User: The target is a bacterial DNA 5'-3' helicase.

Target sequence: MKDIDPSLYKLPPQNIEAEQSILGSILLENGTINAVQEILNRDDFYSEAHRKIFSAIERMADKNEPVDLITLSSALKDQNLLDSIGGAAYLASLVDNVPTAANAANYAKIVKGKSVLRGLIHRMISQ

Starting binder: PNRIEILQIAVEFMKRWVDFVQTGTDKARRSFKDYFESLSDAEQADLYAALDVAVDVVADEDGVDFEKDFPADLLTYLQEELAAAQ

In silico complex, binder last:
Amino acid sequence: MKDIDPSLYKLPPQNIEAEQSILGSILLENGTINAVQEILNRDDFYSEAHRKIFSAIERMADKNEPVDLITLSSALKDQNLLDSIGGAAYLASLVDNVPTAANAANYAKIVKGKSVLRGLIHRMISQ
Amino acid sequence: PNRIEILQIAVEFMKRWVDFVQTGTDKARRSFKDYFESLSDAEQADLYAALDVAVDVVADEDGVDFEKDFPADLLTYLQEELAAAQ
Repeated sequence: MKDIDPSLYKLPPQNIEAEQSILGSILLENGTINAVQEILNRDDFYSEAHRKIFSAIERMADKNEPVDLITLSSALKDQNLLDSIGGAAYLASLVDNVPTAANAANYAKIVKGKSVLRGLIHRMISQ
Repeated sequence: PNRIEILQIAVEFMKRWVDFVQTGTDKARRSFKDYFESLSDAEQADLYAALDVAVDVVADEDGVDFEKDFPADLLTYLQEELAAAQ
């Protein structure tokens, strides 16, 4: 796996804080997922933990299940994913760091923009 | 320092990327890849840094269509930055 040298380019385009804010916003107000899904999909997240969390949230929303710290923790635990994403404590931190869900769509746009640039870099490296 | 030169590189790169997105041809794909490969390692790093900043600015704008318009919006932004720097 030969990606661009991190020392020449730094890290791949990403904004972890924006990703965290999106997930926290959905936990704060579940209807937020509808606006987010219009902009991005799970593969647009840079963090694998965030992809797993977002997928679990999407699955619960598809079943019309309420998503909160307890239900999401249980769903991730049932899939043996809870420890790998940082446990229930990490999920709680996502909510604690979000003052309001009102900016979730703007954060989703930032994450999507980074994902587009990451895809471009990948194409330039590969045939 | 070299801001104008970096913006010129970014604009020329984005013109080719926009062309590829709009046409989808192998010729367009090779054109932007060949342009990128013609750059030095330092120029490539400067290009990525300039694009990273531009992405943050353009993605934050109202009404962005990431599937249809985002590459063209990035090009427009970079052209405006270049004009302002000259």

Expert: Every structure and effect on binding described here comes from computation, not experiment.

User: For the first trial, assess whether the binder's R29Q+A59L variant is likely to gain or lose affinity.

Expert: Likely to lose affinity, so the starting binder remains the baseline. R29 in binder helix 2 grazes target Q127, and A59 in helix 3 lies beside target K109 and I110. Leucine may crowd that spot, but the variant cannot be placed reliably, so its contacts are unknown.

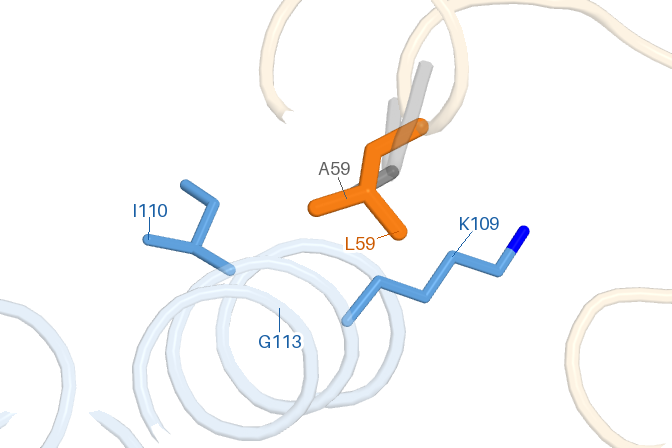
A59L near target K109, I110 and G113, with the old side chain gray, the new one orange and target residues blue. Dashes in these pictures mark polar contacts in a single prediction; the discussion ignores those that don't recur across predictions.

User: Does F36N+A59S+F66Y make this a weaker binder?

Expert: Yes, it is predicted to be weaker. F36 in helix 2 rests on target M124, and F66, in a binder loop, covers target K109, K112 and G113. All three substitutions add polar groups, which are costly to bury without partners, though no dependable model shows whether that happens here.

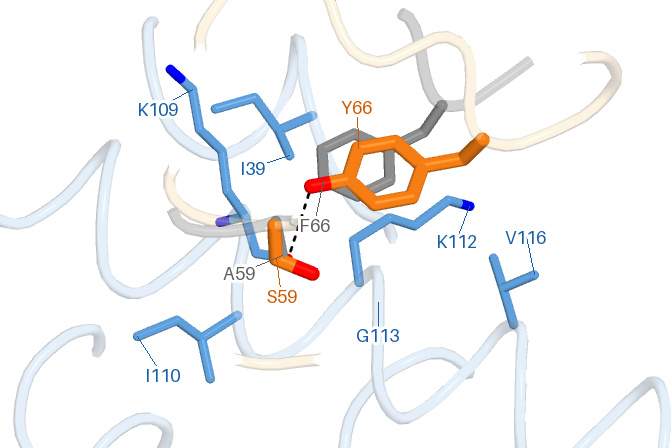
F66Y and A59S with target K109, I110, K112, G113 and V116.

User: If A45G+A59R were made, would you call the result stronger or weaker?

Expert: Much weaker, by prediction. In binder helix 3, A45 has no steady target contact and A59 only a light one. The new arrangement is uncertain, but glycine may loosen the helix, while arginine would bring bulk and positive charge close to target K109.

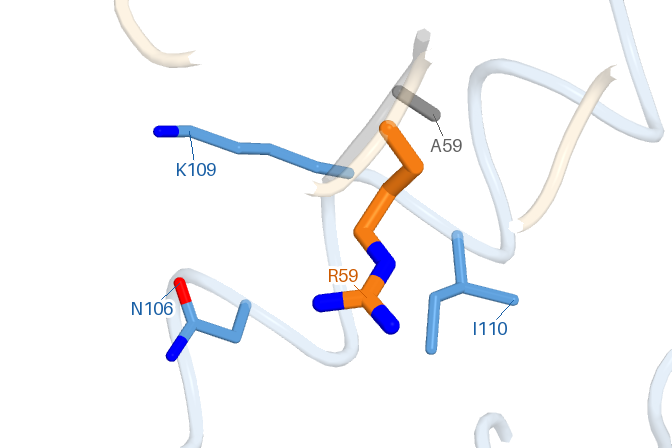
A59R beside target N106, K109 and I110.

User: True or false: A59E+G63D strengthens binding.

Expert: False; predicted binding gets far weaker, with no clear docking position. Glutamate might seem a partner for target K109, yet variants with either charge at binder position 59 fare badly, suggesting limited room. G63 has no steady target contact, but replacing it could strain its loop.

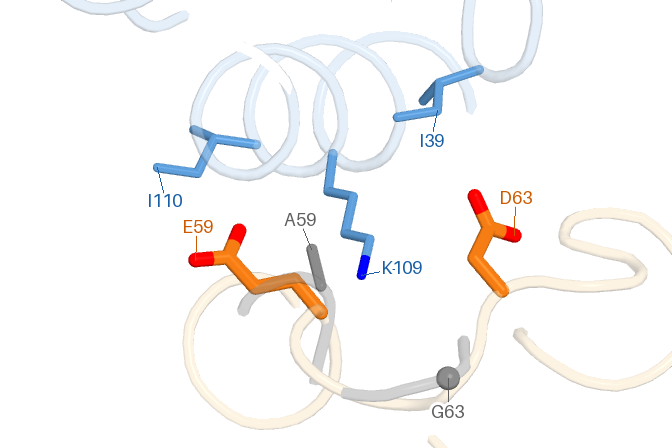
A59E and G63D with target I39, K109 and I110.

User: Is F32W+F66D likely to gain or lose affinity?

Expert: Likely to lose a great deal. F32 in helix 2 lies against target L120 and M124, and tryptophan needs more space. Aspartate removes the ring covering target G113, a loss that nearby lysines may not repay. Without a trustworthy structure, either could be responsible.

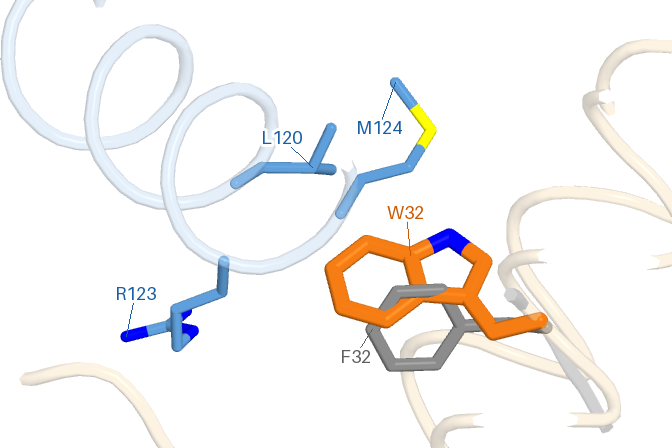
F32W beside target L120, R123 and M124.

User: Does D56L+D60G weaken binding?

Expert: No, predicted binding is about unchanged, and the baseline stays. Position 56 in helix 3 trades a salt bridge with target K114 for packing against I110, while loop position 60 loses its slight touch on target N106. Binder W17 and A59 gain packing on target L117 and K109 respectively, and binder D41 pairs with target K10. These gains plausibly offset the lost bridge.

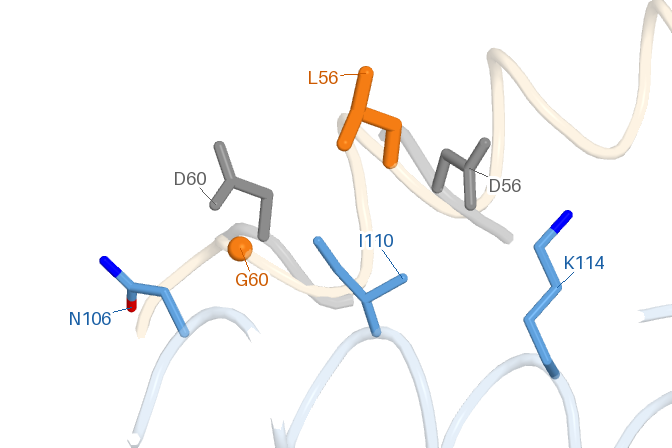
D56L and D60G with target N106, I110 and K114.

User: Would L51M+F70V give a stronger or weaker binder?

Expert: A far weaker one is predicted. L51 in helix 3 meets target L117, and F70 in helix 4 covers target G113 and V116. Glycine leaves an open patch on a helix that a ring can fill and valine may not reach. That remains an inference, since the variant's placement is unresolved.

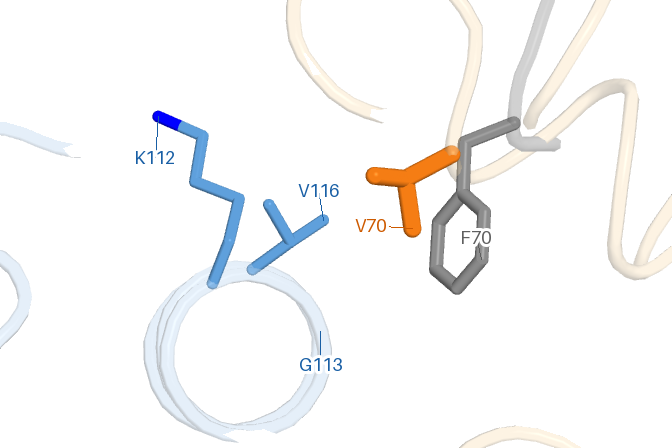
F70V near target K112, G113 and V116.

User: True or false: R29Y+F66Y strengthens binding.

Expert: False; binding is expected to weaken. R29 only brushes target Q127, whereas F66 sits snugly over target G113. Tyrosine's hydroxyl may fit poorly there, although the new contacts are undetermined and F66Y is not isolated.

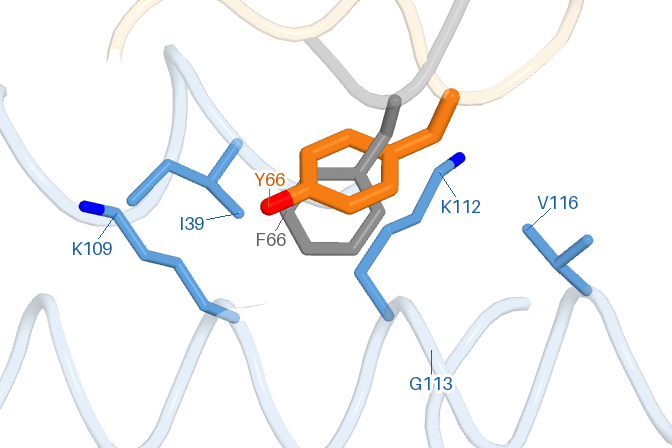
F66Y among target I39, K109, K112, G113 and V116.

User: Assess whether Y48F+V55Q+D56V is likely to gain or lose affinity.

Expert: Likely to lose it. All three lie in binder helix 3: Y48 against target Y9 and I121, V55 against target G113 and L117, and D56 paired with target K114. The substitutions remove a hydroxyl, put an amide in a nonpolar contact and abolish a salt bridge. No reliable complex emerges to tell these effects apart.

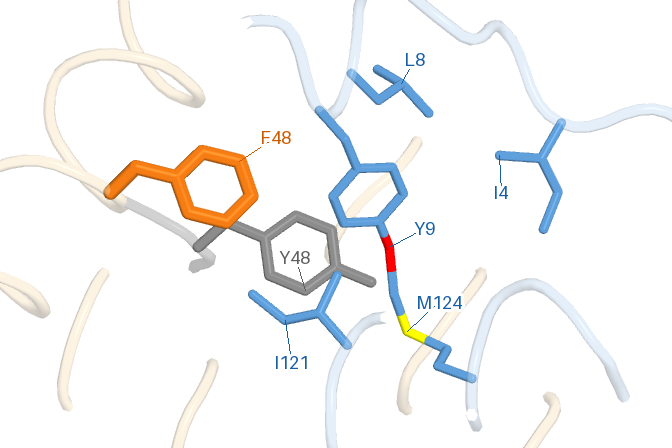
Y48F with target I4, L8, Y9, I121 and M124.

User: Does K33W+V55W make the binder weaker?

Expert: Yes, far weaker in the prediction. K33 in helix 2 skims the target's end, around M124 and I125. V55 already sits against the target helix, so tryptophan there could wedge the partners apart, though the variant's binding mode is unclear.

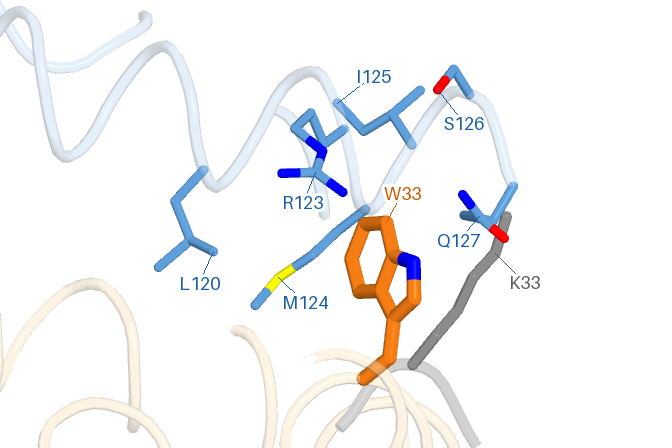
K33W near target L120 and R123 through Q127.

User: With D62E+F66Y, would you call the result stronger or weaker?

Expert: Much weaker, as computed, with no settled placement. D62 in the binder loop just reaches target K109, and glutamate keeps its charge while adding length. Each variant containing F66Y falls behind, which casts suspicion on the hydroxyl, but the contacts do not explain the size of this drop.

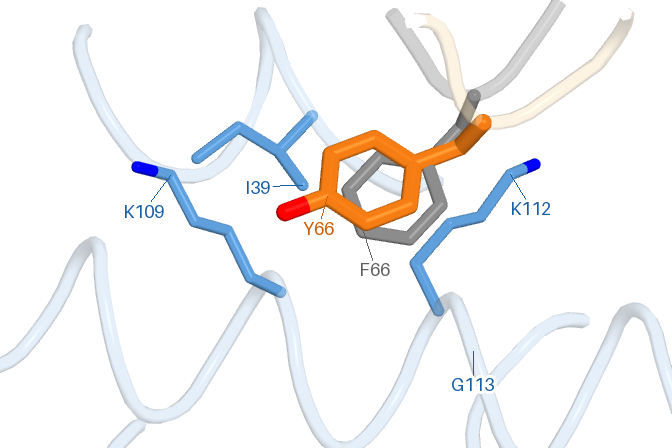
F66Y beside target I39, K109, K112 and G113.

User: True or false: D62L+F70R strengthens binding.

Expert: False; modelled binding gets far weaker. D62L removes a negative charge near target K109, and F70R replaces the ring on target G113 and V116 with a positive side chain. The resulting geometry is uncertain, but a nonpolar patch flanked by lysines probably suits arginine poorly.

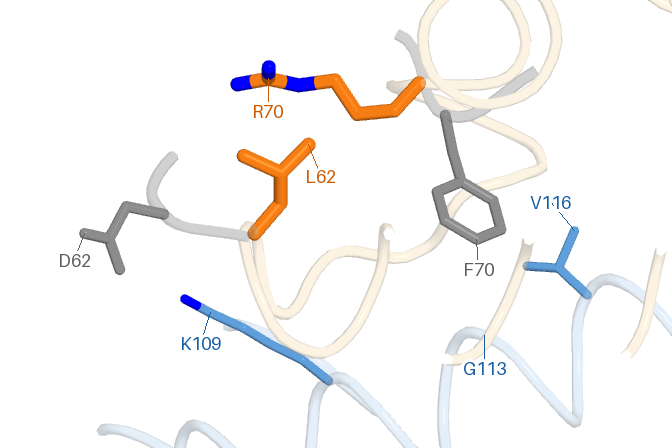
F70R and D62L, laid onto the earlier design's pose, with target K109, G113 and V116.

User: Is W17L+D62E likely to gain or lose affinity?

Expert: Likely to gain a great deal, and it becomes the baseline. In helix 1, leucine keeps tryptophan's contact with target L120, and the binder shifts. Binder F13, F20 and V21 gain packing on target I121, M124 and L120 respectively, while binder F36 leaves M124 and V55 leaves target L117. E62 has no steady target contact. The smaller residue at 17 plausibly lets helix 1 settle against this hydrophobic surface, though no trial separates the two substitutions.

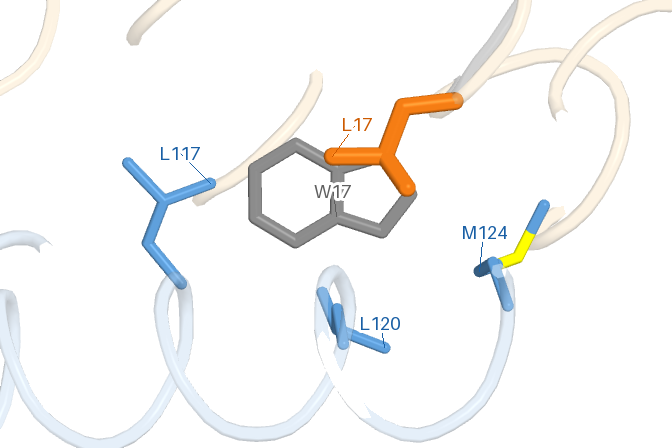
W17L, with the old binder laid onto the new pose, beside target L117, L120 and M124.

User: Does F32E+D56Y make this baseline weaker?

Expert: No, computed binding is essentially unchanged, and neither is kept. E32 still rests on target M124, so a ring seems unnecessary there. Y56 exchanges the salt bridge to target K114 for packing on I110. Binder F20 reaches target R123, and binder R29 hydrogen-bonds to the target backbone at M124 and Q127. Against that, binder F36 and Y48 lose target I125 and P12 respectively, and the backbone of binder D52 loses its hydrogen bond to K114.

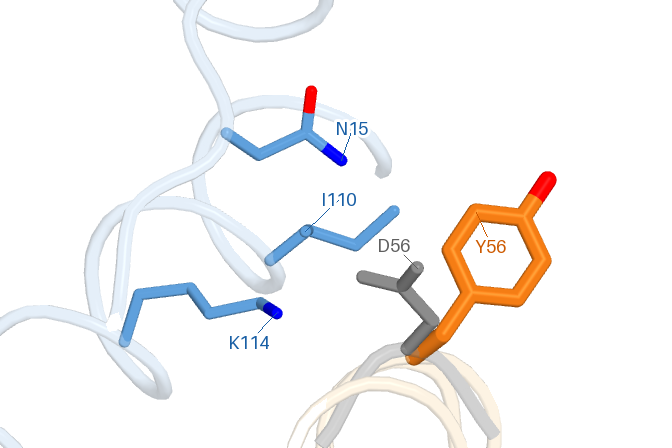
D56Y with target N15, I110 and K114.

User: If F20W+K33E+L51K were made, would binding be stronger or weaker?

Expert: Far weaker, according to the prediction. L51K would put a charge against target L117, where burying it should be costly. F20W also enlarges a side chain on target M124, and K33E reverses a charge near the target's end. The variant has no convincing fit, so their shares are unknown.

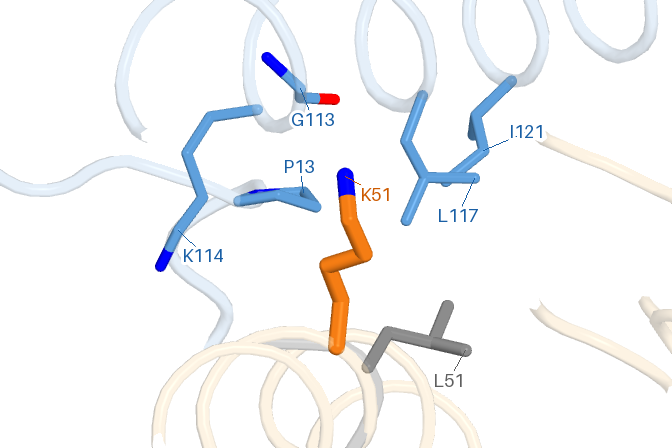
L51K, laid onto the earlier design's pose, with target P13, G113, K114, L117 and I121.

User: True or false: F32A+D60Q strengthens binding.

Expert: True, predicted binding improves, and this becomes the baseline. A32 still meets target M124, and Q60 lies against target I110, where aspartate only grazed N106. Binder F13 gains M124, binder R29 hydrogen-bonds to that residue's backbone, and binder K33 picks up target I125 as F36 loses it. Alanine may give its neighbors room, while neutral glutamine may suit the isoleucine better than a charge does.

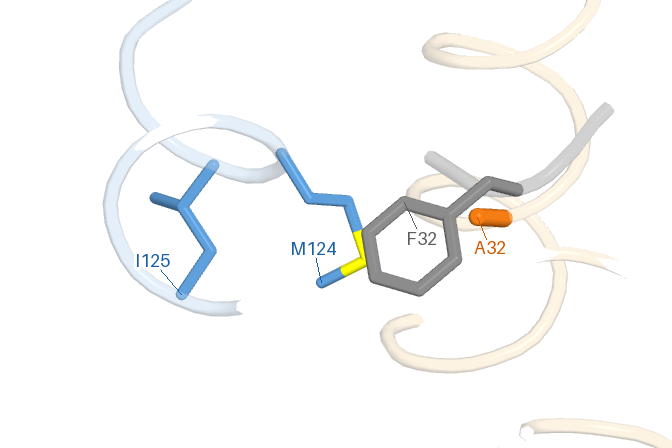
F32A beside target M124 and I125.

User: Assess whether V21H+F36W+Q60V is likely to gain or lose affinity.

Expert: Likely to gain, and all three join the baseline. H21 in helix 1 keeps valine's contact with target L120. W36 spans target M124 and I125, where phenylalanine meets only M124, and V60 adds target N106 to its I110 contact. Binder M14, K33 and D41 also gain packing on target L117, M124 and P6 respectively. Broader nonpolar coverage at both ends of the target helix is a plausible reason.

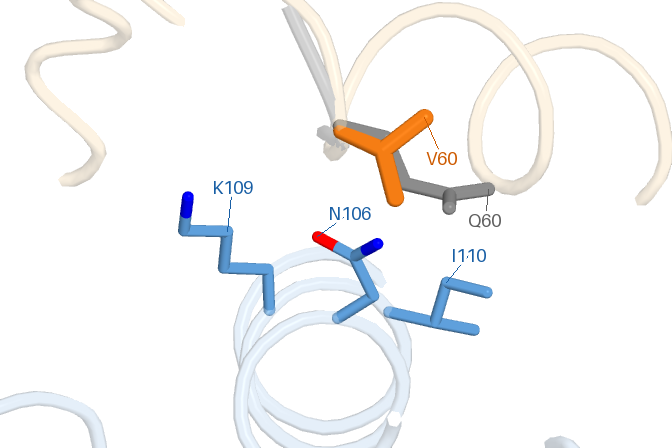
Q60V with target N106, K109 and I110.

User: Does F20A+F70M make it a weaker binder?

Expert: Yes, weaker binding is predicted, so the baseline holds. F20 spans target L120, R123 and M124, whereas alanine keeps only M124. M70 retains target G113 and V116 and adds L117. Binder L17 and K33 gain target I121 and Q127 respectively, but binder F13 loses M124, M14 loses L117, and R29 loses its hydrogen bond to M124. The new contacts apparently cannot replace two broad, rigid rings.

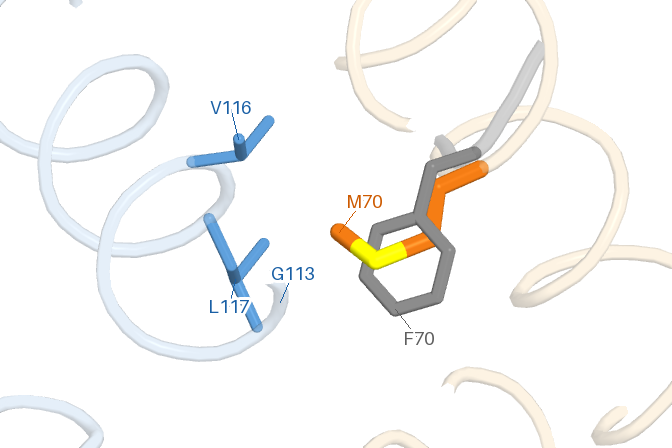
F70M near target G113, V116 and L117.

User: Would you call R30Q+W36F stronger or weaker?

Expert: Neither; predicted binding is comparable, and the baseline stays. Position 30 in helix 2 makes no lasting target contact either way. F36 keeps target M124 but gives up I125, and binder Y48 loses target I121. This suggests that tryptophan's extra reach is dispensable.

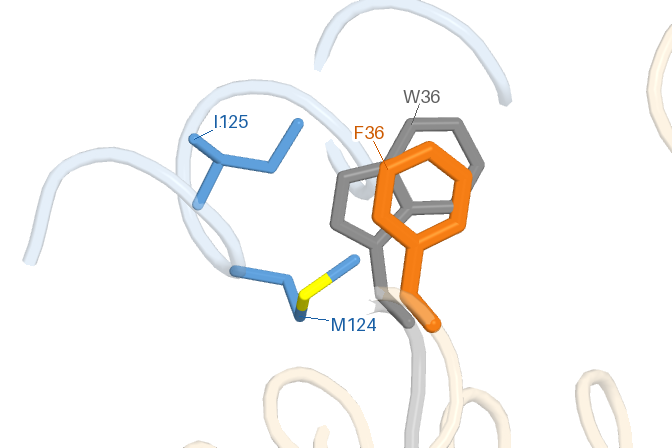
W36F beside target M124 and I125.

User: Which design comes out best overall?

Expert: The one carrying W17L+V21H+F32A+F36W+D60V+D62E. Its interface is confidently modelled, and it is predicted to bind far better than the start.

Final binder: PNRIEILQIAVEFMKRLVDFHQTGTDKARRSAKDYWESLSDAEQADLYAALDVAVDVVAVEEGVDFEKDFPADLLTYLQEELAAAQ

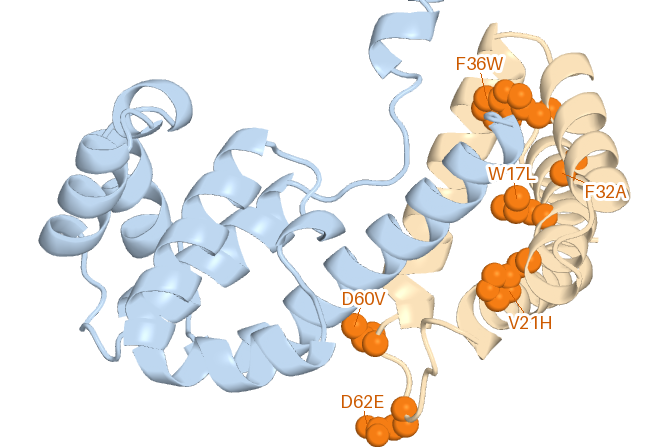
The whole final complex, with the target pale blue, the binder pale orange and side chains that differ from the start as orange spheres.

User: What does this target want from a binder?

Expert: The predictions favor close nonpolar packing along the target helix from I110 to I125. Binder F13, M14, L17, F20 and L51 cover target L117, L120, I121 and M124, joined by either phenylalanine or tryptophan at 36. Around target G113, they favor phenylalanine at binder 66 and 70 and compact valine at 55. Beside target I110, they favor alanine at 59 and a neutral residue such as valine at 60.

Acidic residues line the edge: binder D41 pairs with target K10, D52 and D56 with target K114, and E67 with target K112. Position 56 appears able to trade its salt bridge for packing.

Because the substitutions come in groups, each preference is an inference. The predictions lean toward smaller side chains at binder 17 and 32, and away from extra bulk at 55 or 59, charge at 51, 66 or 70, a hydroxyl at 66, and removal of the rings at 20, 36 or 70.